# Side-chain swaps in a nanobody designed against an HPt domain-containing protein

The target was an HPt domain-containing protein from Cytophagales.

Target sequence: MQQSLDLTYLKTLMSEDENLVNRFLTIFKTQCPQQLEELRTHLLNEDWASLSTVAHSMKTQFTYLSVESLAAQAIEIETLADEGNTDIISDKIASFEKGCRSLLASVP

Starting nanobody, numbered sequentially along the chain: QVQLQESGGGLVQAGGSLRLSCKASGITLDDYMFTWYRQAPGKERELVALIVNEGLPVTVDSVKGRFTISRDNVQNTVYLEMNNLKPEDTAVYYCNATSAATGAQYWGQGTQVTVSS

Modelled complex:
Amino acid sequence: MQQSLDLTYLKTLMSEDENLVNRFLTIFKTQCPQQLEELRTHLLNEDWASLSTVAHSMKTQFTYLSVESLAAQAIEIETLADEGNTDIISDKIASFEKGCRSLLASVP
Amino acid sequence: QVQLQESGGGLVQAGGSLRLSCKASGITLDDYMFTWYRQAPGKERELVALIVNEGLPVTVDSVKGRFTISRDNVQNTVYLEMNNLKPEDTAVYYCNATSAATGAQYWGQGTQVTVSS
């Protein structure tokens, strides 16, 4: 799936301050890989509550970045962890990680 | 219902420090982006800082290095730590919560910060 980064919503929230948008993106580029490692660690430790918390935070970030496909994947992971439907969560996290890393490569 | 209450404003000399608080009720902080705005007399309201989560605090250039936004999920409170204050920082400071899911916004009543030269 080809993701196009649309910053319109983020710019609106930041009063069209391009420098502020760029700072947000710079911090996001550092934080997102750390969150992916946290997801993997929690998966390996079967810490479903912590996994759900990280997924929730990532959903919120992607919502502000208008990346609806990744936000939806984060919601699914959060829901699976919360509901105890953990049979497929490893495959869902793998797909999510691939999408996140693809997005990260496209962020300036 | 969602309510935001700012506090911590006051009169301070240039070079001084203040810490503003925005206490939220009726929401969990994790579902909202929090923004501090300010409005000086005769000027439009302007964004100063925002925070999406503990790892994504952002400030505008004019306050970078002097202001820090943070949040405390246990206290359900967002903070703005303001250091090395200048007279141009004089304004009413407002807390805003924006829902990630809907874009709905909620505003506090504001707190006055006055920086004397």

Every structure and outcome described here was computed, and no binding was measured.

## 1. Positions 33 and 56

The first design put isoleucine in place of Met33 in CDR1 and tyrosine in place of Leu56 in CDR2. Met33 had rested against target Leu13 and Tyr64, hydrogen bonding to the latter through the backbone, while Leu56 lay among target Phe24, Ile27, Phe28 and Gln61. Compared with the starting nanobody, which served as the reference, the pair was predicted to be damaging. The variant could not be placed reliably on the target. Tyrosine may have been too bulky for this largely hydrophobic site, but neither swap could be blamed individually.

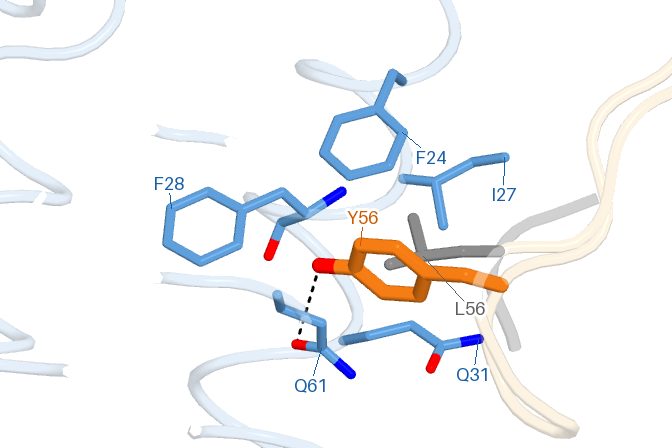
Tyrosine in place of Leu56 near target Phe24, Ile27, Phe28 and Gln61, with the old side chain gray, the new one orange and target residues blue. Dashes in these pictures mark polar contacts in a single prediction; some don't hold up in repeat predictions, and the text doesn't count them.

## 2. Positions 30 and 31

In CDR1, glycine was put in place of Asp30, which grazed target His56 and Thr60, and glutamate in place of Asp31, which hydrogen bonded to His56. These swaps were predicted to weaken binding, and no dependable binding geometry emerged. A looser loop or an acid too long for the histidine could have been responsible.

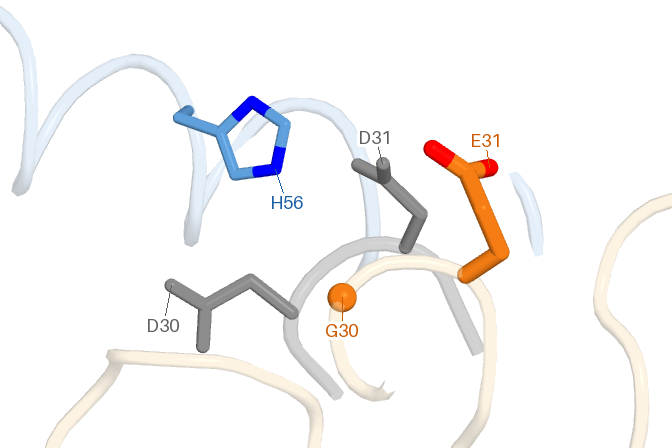
Glycine and glutamate in place of Asp30 and Asp31, with target His56.

## 3. Position 32

Phenylalanine in place of Tyr32, a CDR1 residue only lightly touching target Tyr64, was predicted to be tolerated. The new ring made the same marginal contact, suggesting that the hydroxyl contributed little. The reference was unchanged.

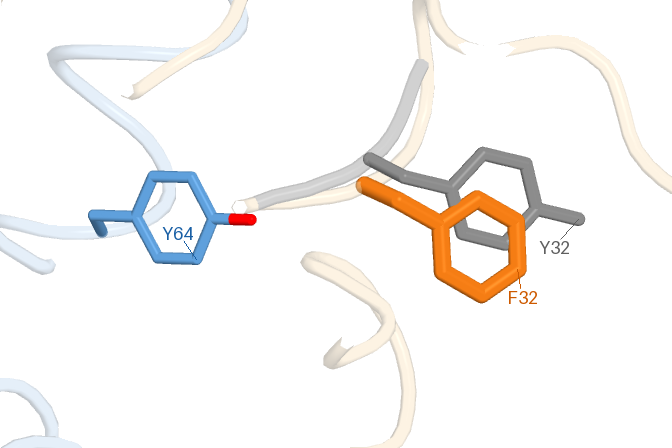
Phenylalanine in place of Tyr32, with target Tyr64.

## 4. Positions 98 and 103

This design had valine in place of Thr98 and arginine in place of Gly103, both in CDR3. Thr98 had formed a backbone hydrogen bond with target Tyr64, and Gly103 had scarcely reached target Tyr9. The combination was predicted to be advantageous and became the reference.

Val98 kept the backbone bond and added contact with target Leu13, while Arg103 lay against Tyr9. Binder Asp30 and Val58 also settled against target His56 and Arg23, respectively. Valine offers a methyl group where threonine has a hydroxyl, and arginine is long enough to cover an aromatic ring, so either could have helped by burying more surface.

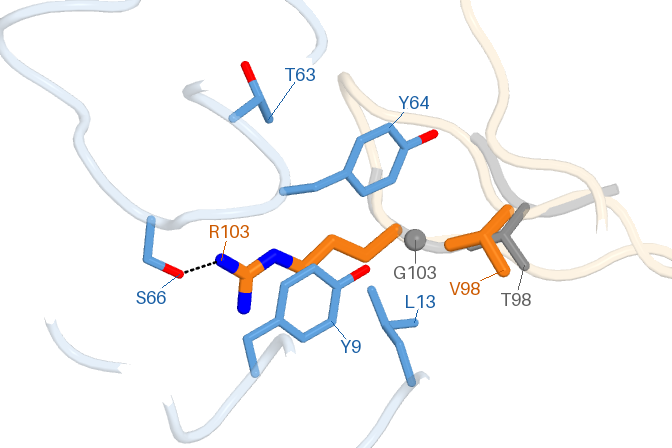
Valine and arginine in place of Thr98 and Gly103, with target Tyr9, Leu13 and Tyr64.

## 5. Positions 32 and 56

Lysine in place of Tyr32 was combined with isoleucine in place of Leu56. The tyrosine had brushed target Tyr64, whereas the leucine nestled among target Phe24, Ile27, Phe28, Gln31 and Gln61. Binding was predicted to weaken, and the variant's position on the target was uncertain. Losing the ring or moving the leucine's branch point may have disturbed the fit, and neither swap was kept.

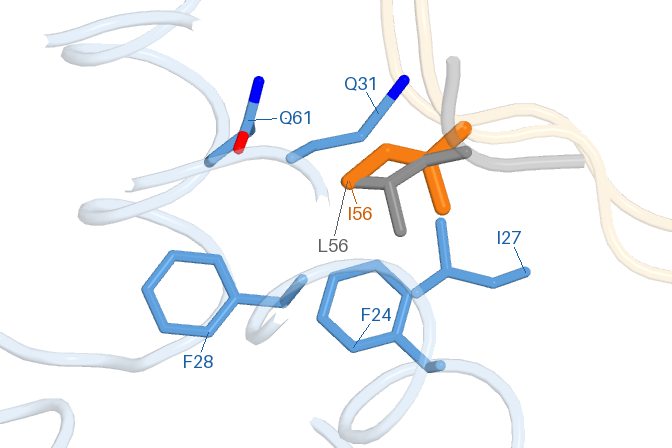
Isoleucine in place of Leu56, with target Phe24, Ile27, Phe28, Gln31 and Gln61.

## 6. Position 98

Val98 touched target Leu13 and made a backbone hydrogen bond with target Tyr64. Phenylalanine in its place was predicted to be damaging. The ring kept that bond and contacted target Tyr9, Leu13 and Tyr64, and binder Ala100 also reached Tyr9. However, binder Asp30 and Asp31 lost hydrogen bonds to target Thr60 and His56, respectively, and binder Leu50 left target Phe24. The larger side chain probably gained local contact by shifting the rest of the nanobody.

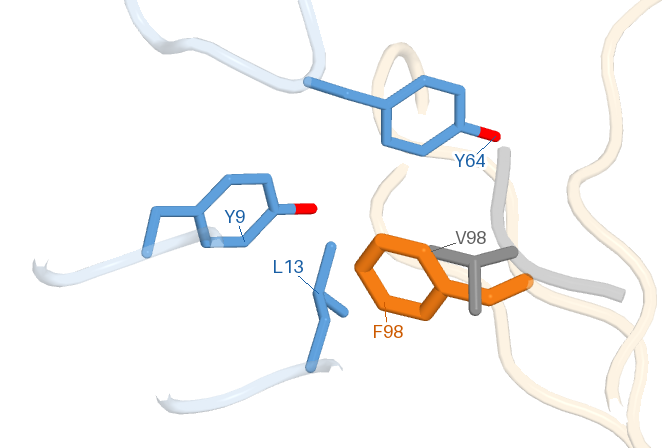
Phenylalanine in place of Val98, with target Tyr9, Leu13 and Tyr64.

## 7. Position 52

Leucine was put in place of Val52, a CDR2 residue seated against target Phe24, Gln61 and Tyr64. This swap was predicted to weaken binding and left no trustworthy model of the complex. The space between the target's aromatic rings may have been too tight for an additional carbon.

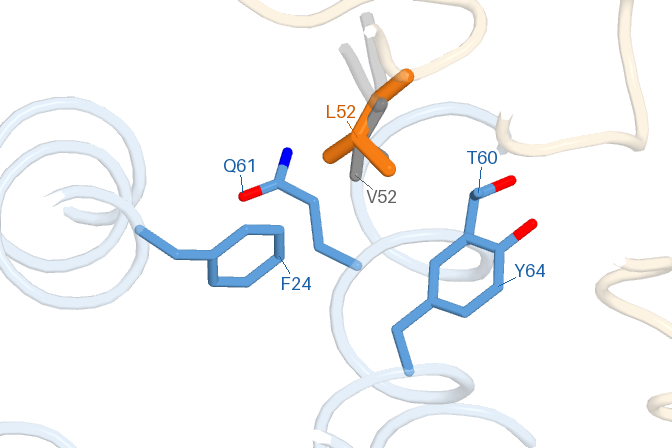
Leucine in place of Val52, with target Phe24, Gln61 and Tyr64.

## 8. Position 50

Leu50 in CDR2 contacted target Met14 and Phe24. With threonine in its place, binding was predicted to strengthen, and this design became the reference. The smaller residue still touched Met14 but no longer reached Phe24, so the contacts did not explain the gain.

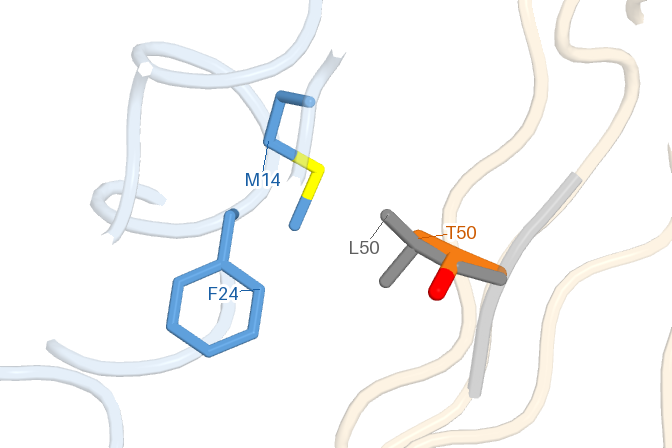
Threonine in place of Leu50, with target Met14 and Phe24.

## 9. Positions 31 and 53

Tryptophan in place of Asp31 was paired with glutamine in place of Asn53 in CDR2. The original residues had hydrogen bonded to target His56 and Gln61, respectively. The pair was predicted to be severely damaging.

Trp31 leaned on target Lys59 and Thr63 and formed a backbone hydrogen bond with target Tyr64, while Gln53 touched target Ser57 and Gln61. Both original hydrogen bonds had gone. Short polar side chains probably suited this part of the helix better, although the two effects were not separated.

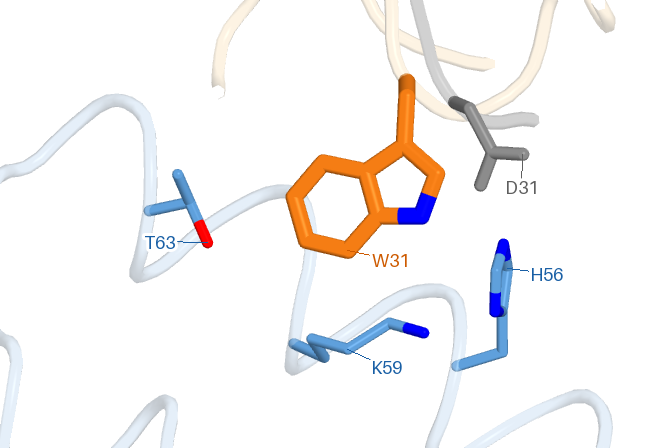
Tryptophan in place of Asp31, with target His56, Lys59 and Thr63.

## 10. Position 55

Lysine was put in place of Gly55, a CDR2 residue in only glancing contact with target Ile27 and Gln31. The swap was predicted to strengthen binding greatly and was carried into the reference. Lys55 ran alongside Gln31 and formed a salt bridge with target Glu38. Reaching an acid that glycine could not engage probably outweighed the loss of a backbone hydrogen bond between binder Asp30 and target Thr60.

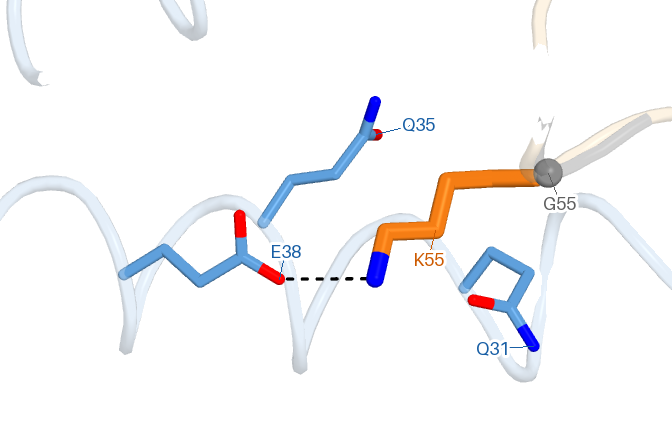
Lysine in place of Gly55, with target Gln31, Gln35 and Glu38.

## 11. Position 104

Ala104 in CDR3 had no persistent contact with the target. Arginine in its place was predicted to be tolerated, and the reference stood. The arginine likewise found no steady partner, which probably explained why its charge made little difference.

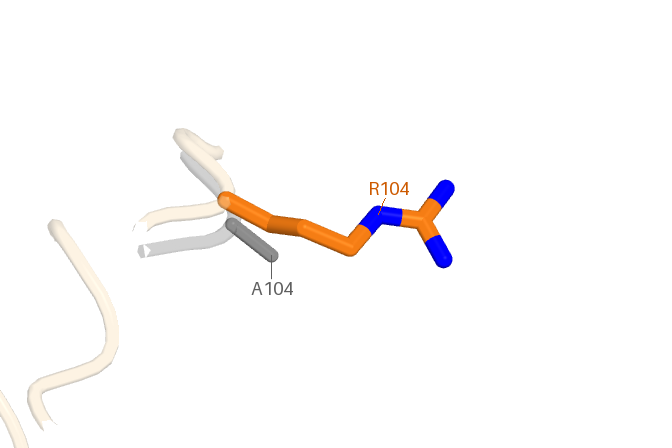
Arginine in place of Ala104, with no target residue close enough to be drawn.

## 12. Positions 28 and 33

This design had aspartate in place of Thr28, a CDR1 residue without lasting target contact, and leucine in place of Met33, which touched target Leu13 and Tyr64. Predicted binding was essentially unchanged, so neither swap was adopted. Asp28 stayed clear of the target. Leu33 lost Leu13 but kept both the contact and the backbone hydrogen bond with Tyr64, apparently the more important partner. Binder Asp30 regained its backbone bond with target Thr60.

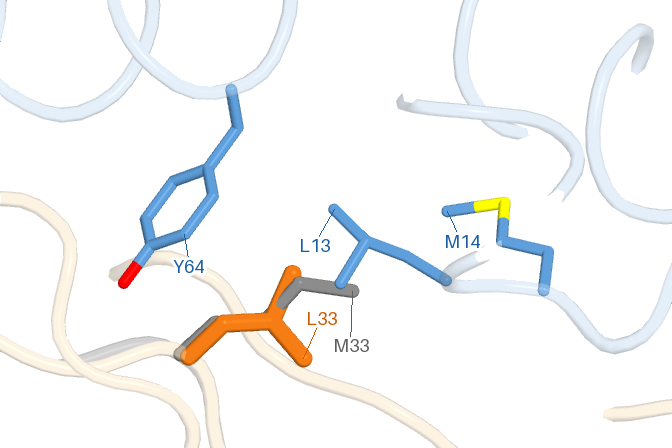
Leucine in place of Met33, with target Leu13, Met14 and Tyr64.

## 13. Positions 32 and 103

Arginine was put in place of Tyr32, which skimmed target Tyr64, and phenylalanine in place of Arg103, which rested on target Tyr9. Together they were predicted to weaken binding sharply, and the complex could not be modelled with confidence. Both designs with a basic residue at position 32 had fared poorly, whereas phenylalanine there was tolerated. An aromatic ring may therefore support CDR1, though each basic residue came with a second swap.

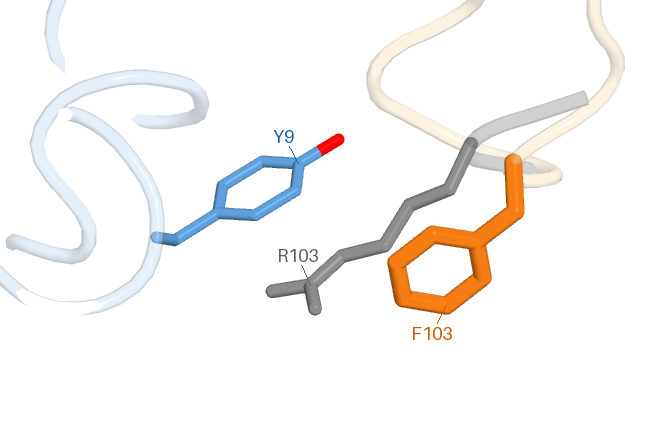
Phenylalanine in place of Arg103 near target Tyr9, with the variant laid onto the earlier design's pose.

## 14. Positions 33 and 104

Leucine in place of Met33, the neighbour of target Leu13 and Tyr64, was combined with arginine in place of Ala104, which had no stable target partner. The pair was predicted to be tolerated, leaving the reference as it was. Leu33 again preserved the interactions with Tyr64 and Arg104 remained unengaged, so the interface had probably changed too little to matter.

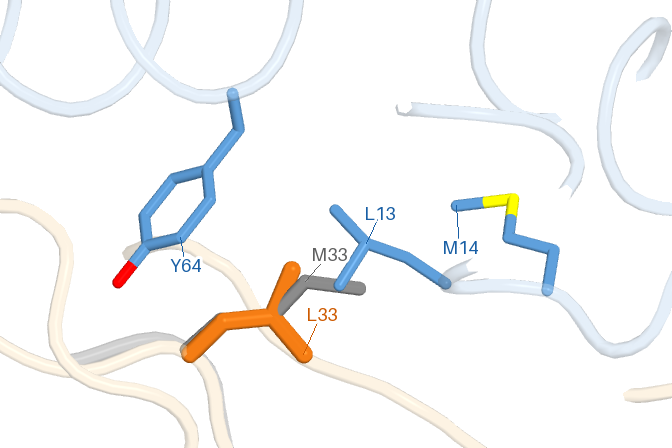
Leucine in place of Met33, shown beside target Leu13, Met14 and Tyr64.

## 15. Positions 33, 50, 55 and 98

This design carried leucine in place of Met33, phenylalanine in place of Thr50, arginine in place of Lys55 and isoleucine in place of Val98. Met33 and Val98 had each touched target Leu13 and made a backbone hydrogen bond with target Tyr64. Thr50 had grazed target Met14, and Lys55 had engaged target Gln31 and Glu38. The set was predicted to be highly damaging.

Leu33 kept the methionine's contacts, and Arg55 kept the lysine's, including the salt bridge, while adding target Gln35. Phe50 spread across target Met14, Leu20 and Phe24, but Ile98 lost the backbone bond and only brushed Leu13 and Tyr64. Binder Val52 and Val58 parted from target Gln61 and Leu20, respectively. Added bulk at positions 50 and 98 may have pried the surfaces apart, although no single cause was isolated.

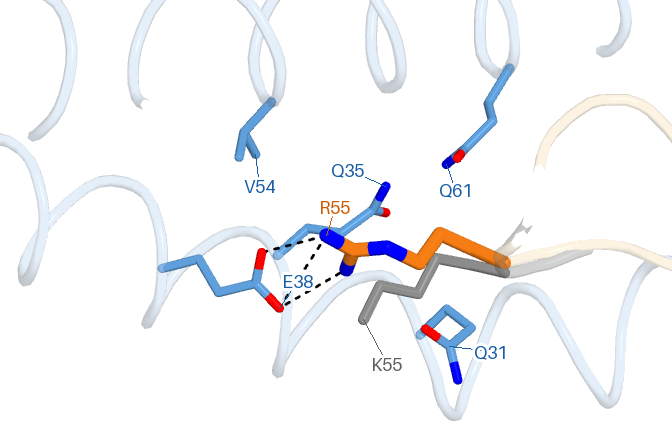
Arginine in place of Lys55, with target Gln31, Gln35 and Glu38.

## 16. Position 33

Leucine in place of Met33, which contacted target Leu13 and Tyr64, was then examined alone. It was predicted to be tolerated and did not displace the reference. The contact and backbone hydrogen bond with Tyr64 survived, suggesting that methionine's reach to Leu13 was dispensable.

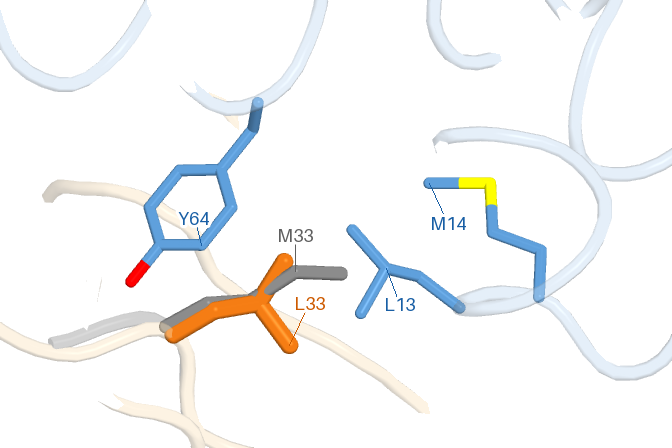
Leucine alone in place of Met33, with target Leu13, Met14 and Tyr64.

## 17. Position 55

Lys55 lay along target Gln31 and paired with target Glu38. Asparagine in its place was predicted to weaken binding. The shorter, neutral residue still touched Gln31 but made no salt bridge. New contacts from binder Asp30, Met33 and Asn53 to target Thr60, Met14 and Gln61, respectively, did not compensate, supporting the inference that the charge pair accounted for much of lysine's benefit.

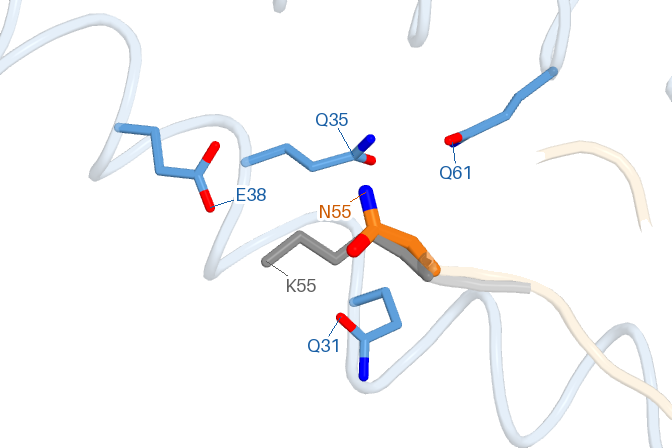
Asparagine in place of Lys55, with target Gln31, Gln35 and Glu38.

## 18. Position 58

Isoleucine was put in place of Val58, a CDR2 residue fitted against target Leu20, Arg23 and Phe24. This swap was predicted to be strongly damaging. Ile58 kept Arg23 and Phe24 but lost Leu20, suggesting that even an extra carbon prevented it from seating properly against the helix.

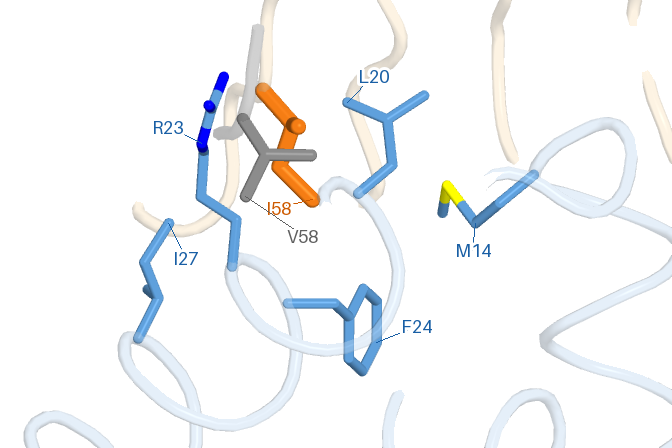
Isoleucine in place of Val58, with target Leu20, Arg23 and Phe24.

## 19. Positions 30, 33, 50 and 104

Here serine stood in place of Asp30, leucine in place of both Met33 and Thr50, and arginine in place of Ala104. Asp30 had rested against target His56, Met33 had touched target Leu13 and Tyr64, Thr50 had grazed target Met14, and Ala104 had lacked a steady partner. The combination was predicted to be advantageous and became the reference.

Ser30 hydrogen bonded to His56 through both backbone and side chain, and the restored Leu50 sat more fully against Met14. Leu33 kept its interactions with Tyr64, while Arg104 stayed unengaged. Because those two swaps had been neutral together, the gain probably came from position 30 or 50. Serine was an attractive explanation, since threonine had earlier outperformed leucine at position 50, but it was never tested alone.

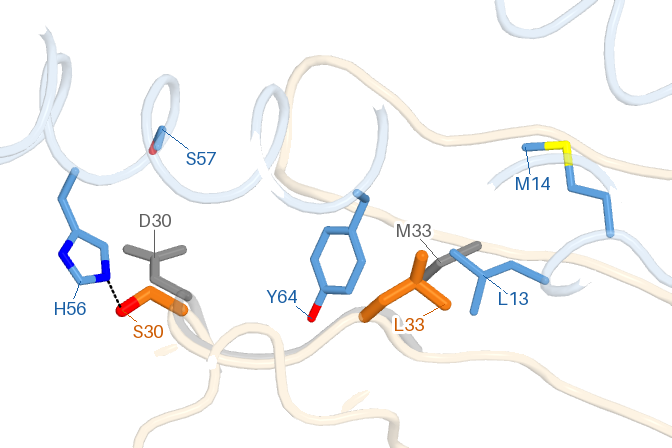
Leucine in place of Met33 and serine in place of Asp30, with target Leu13, His56 and Tyr64.

## The resulting nanobody and the target's preferences

Design 19 was the best overall, with a confidently modelled interface and predicted binding far stronger than that of the starting nanobody. It differed from the start in Ser30, Leu33, Lys55, Val98, Arg103 and Arg104.

Final sequence: QVQLQESGGGLVQAGGSLRLSCKASGITLSDYLFTWYRQAPGKERELVALIVNEKLPVTVDSVKGRFTISRDNVQNTVYLEMNNLKPEDTAVYYCNAVSAATRRQYWGQGTQVTVSS

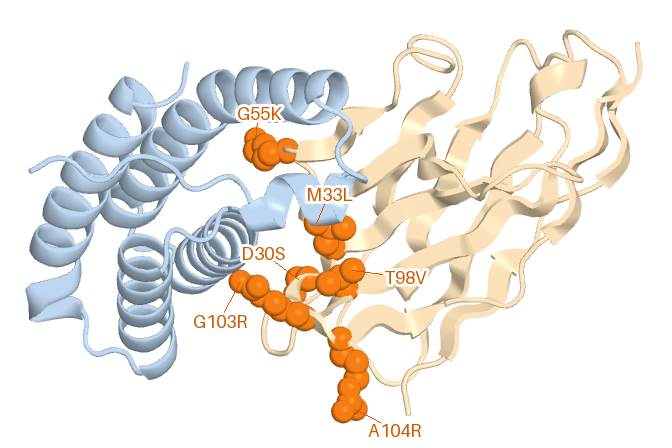
The final complex, with the target pale blue, the binder pale orange and side chains that differ from the start as orange spheres.

The predictions favored closely fitted aliphatic side chains at the centre. Binder Val52, Leu56 and Val58 covered target Phe24 and its neighbours, while framework Leu47 and Val60 met target Leu20. Target Tyr64 anchored backbone hydrogen bonds with binder Leu33, Val98 and Ala100. Position 33 accepted methionine or leucine, and position 50 threonine or leucine.

Around this centre, the favored designs placed short polar residues at binder positions 30 and 31 for target His56, and at 53 for target Gln61. Binder Thr59 and Asp61 engaged target Arg23, and binder Arg103 covered target Tyr9. The clearest single gain came from binder Lys55, long and positive enough to reach target Glu38.

The predictions argued against enlarging the valines at binder positions 52, 58 and 98 or giving up the salt bridge at 55. Less certainly, because the swaps came in combination, they disfavored replacing binder Asp31 or Leu56, or putting a basic residue at position 32.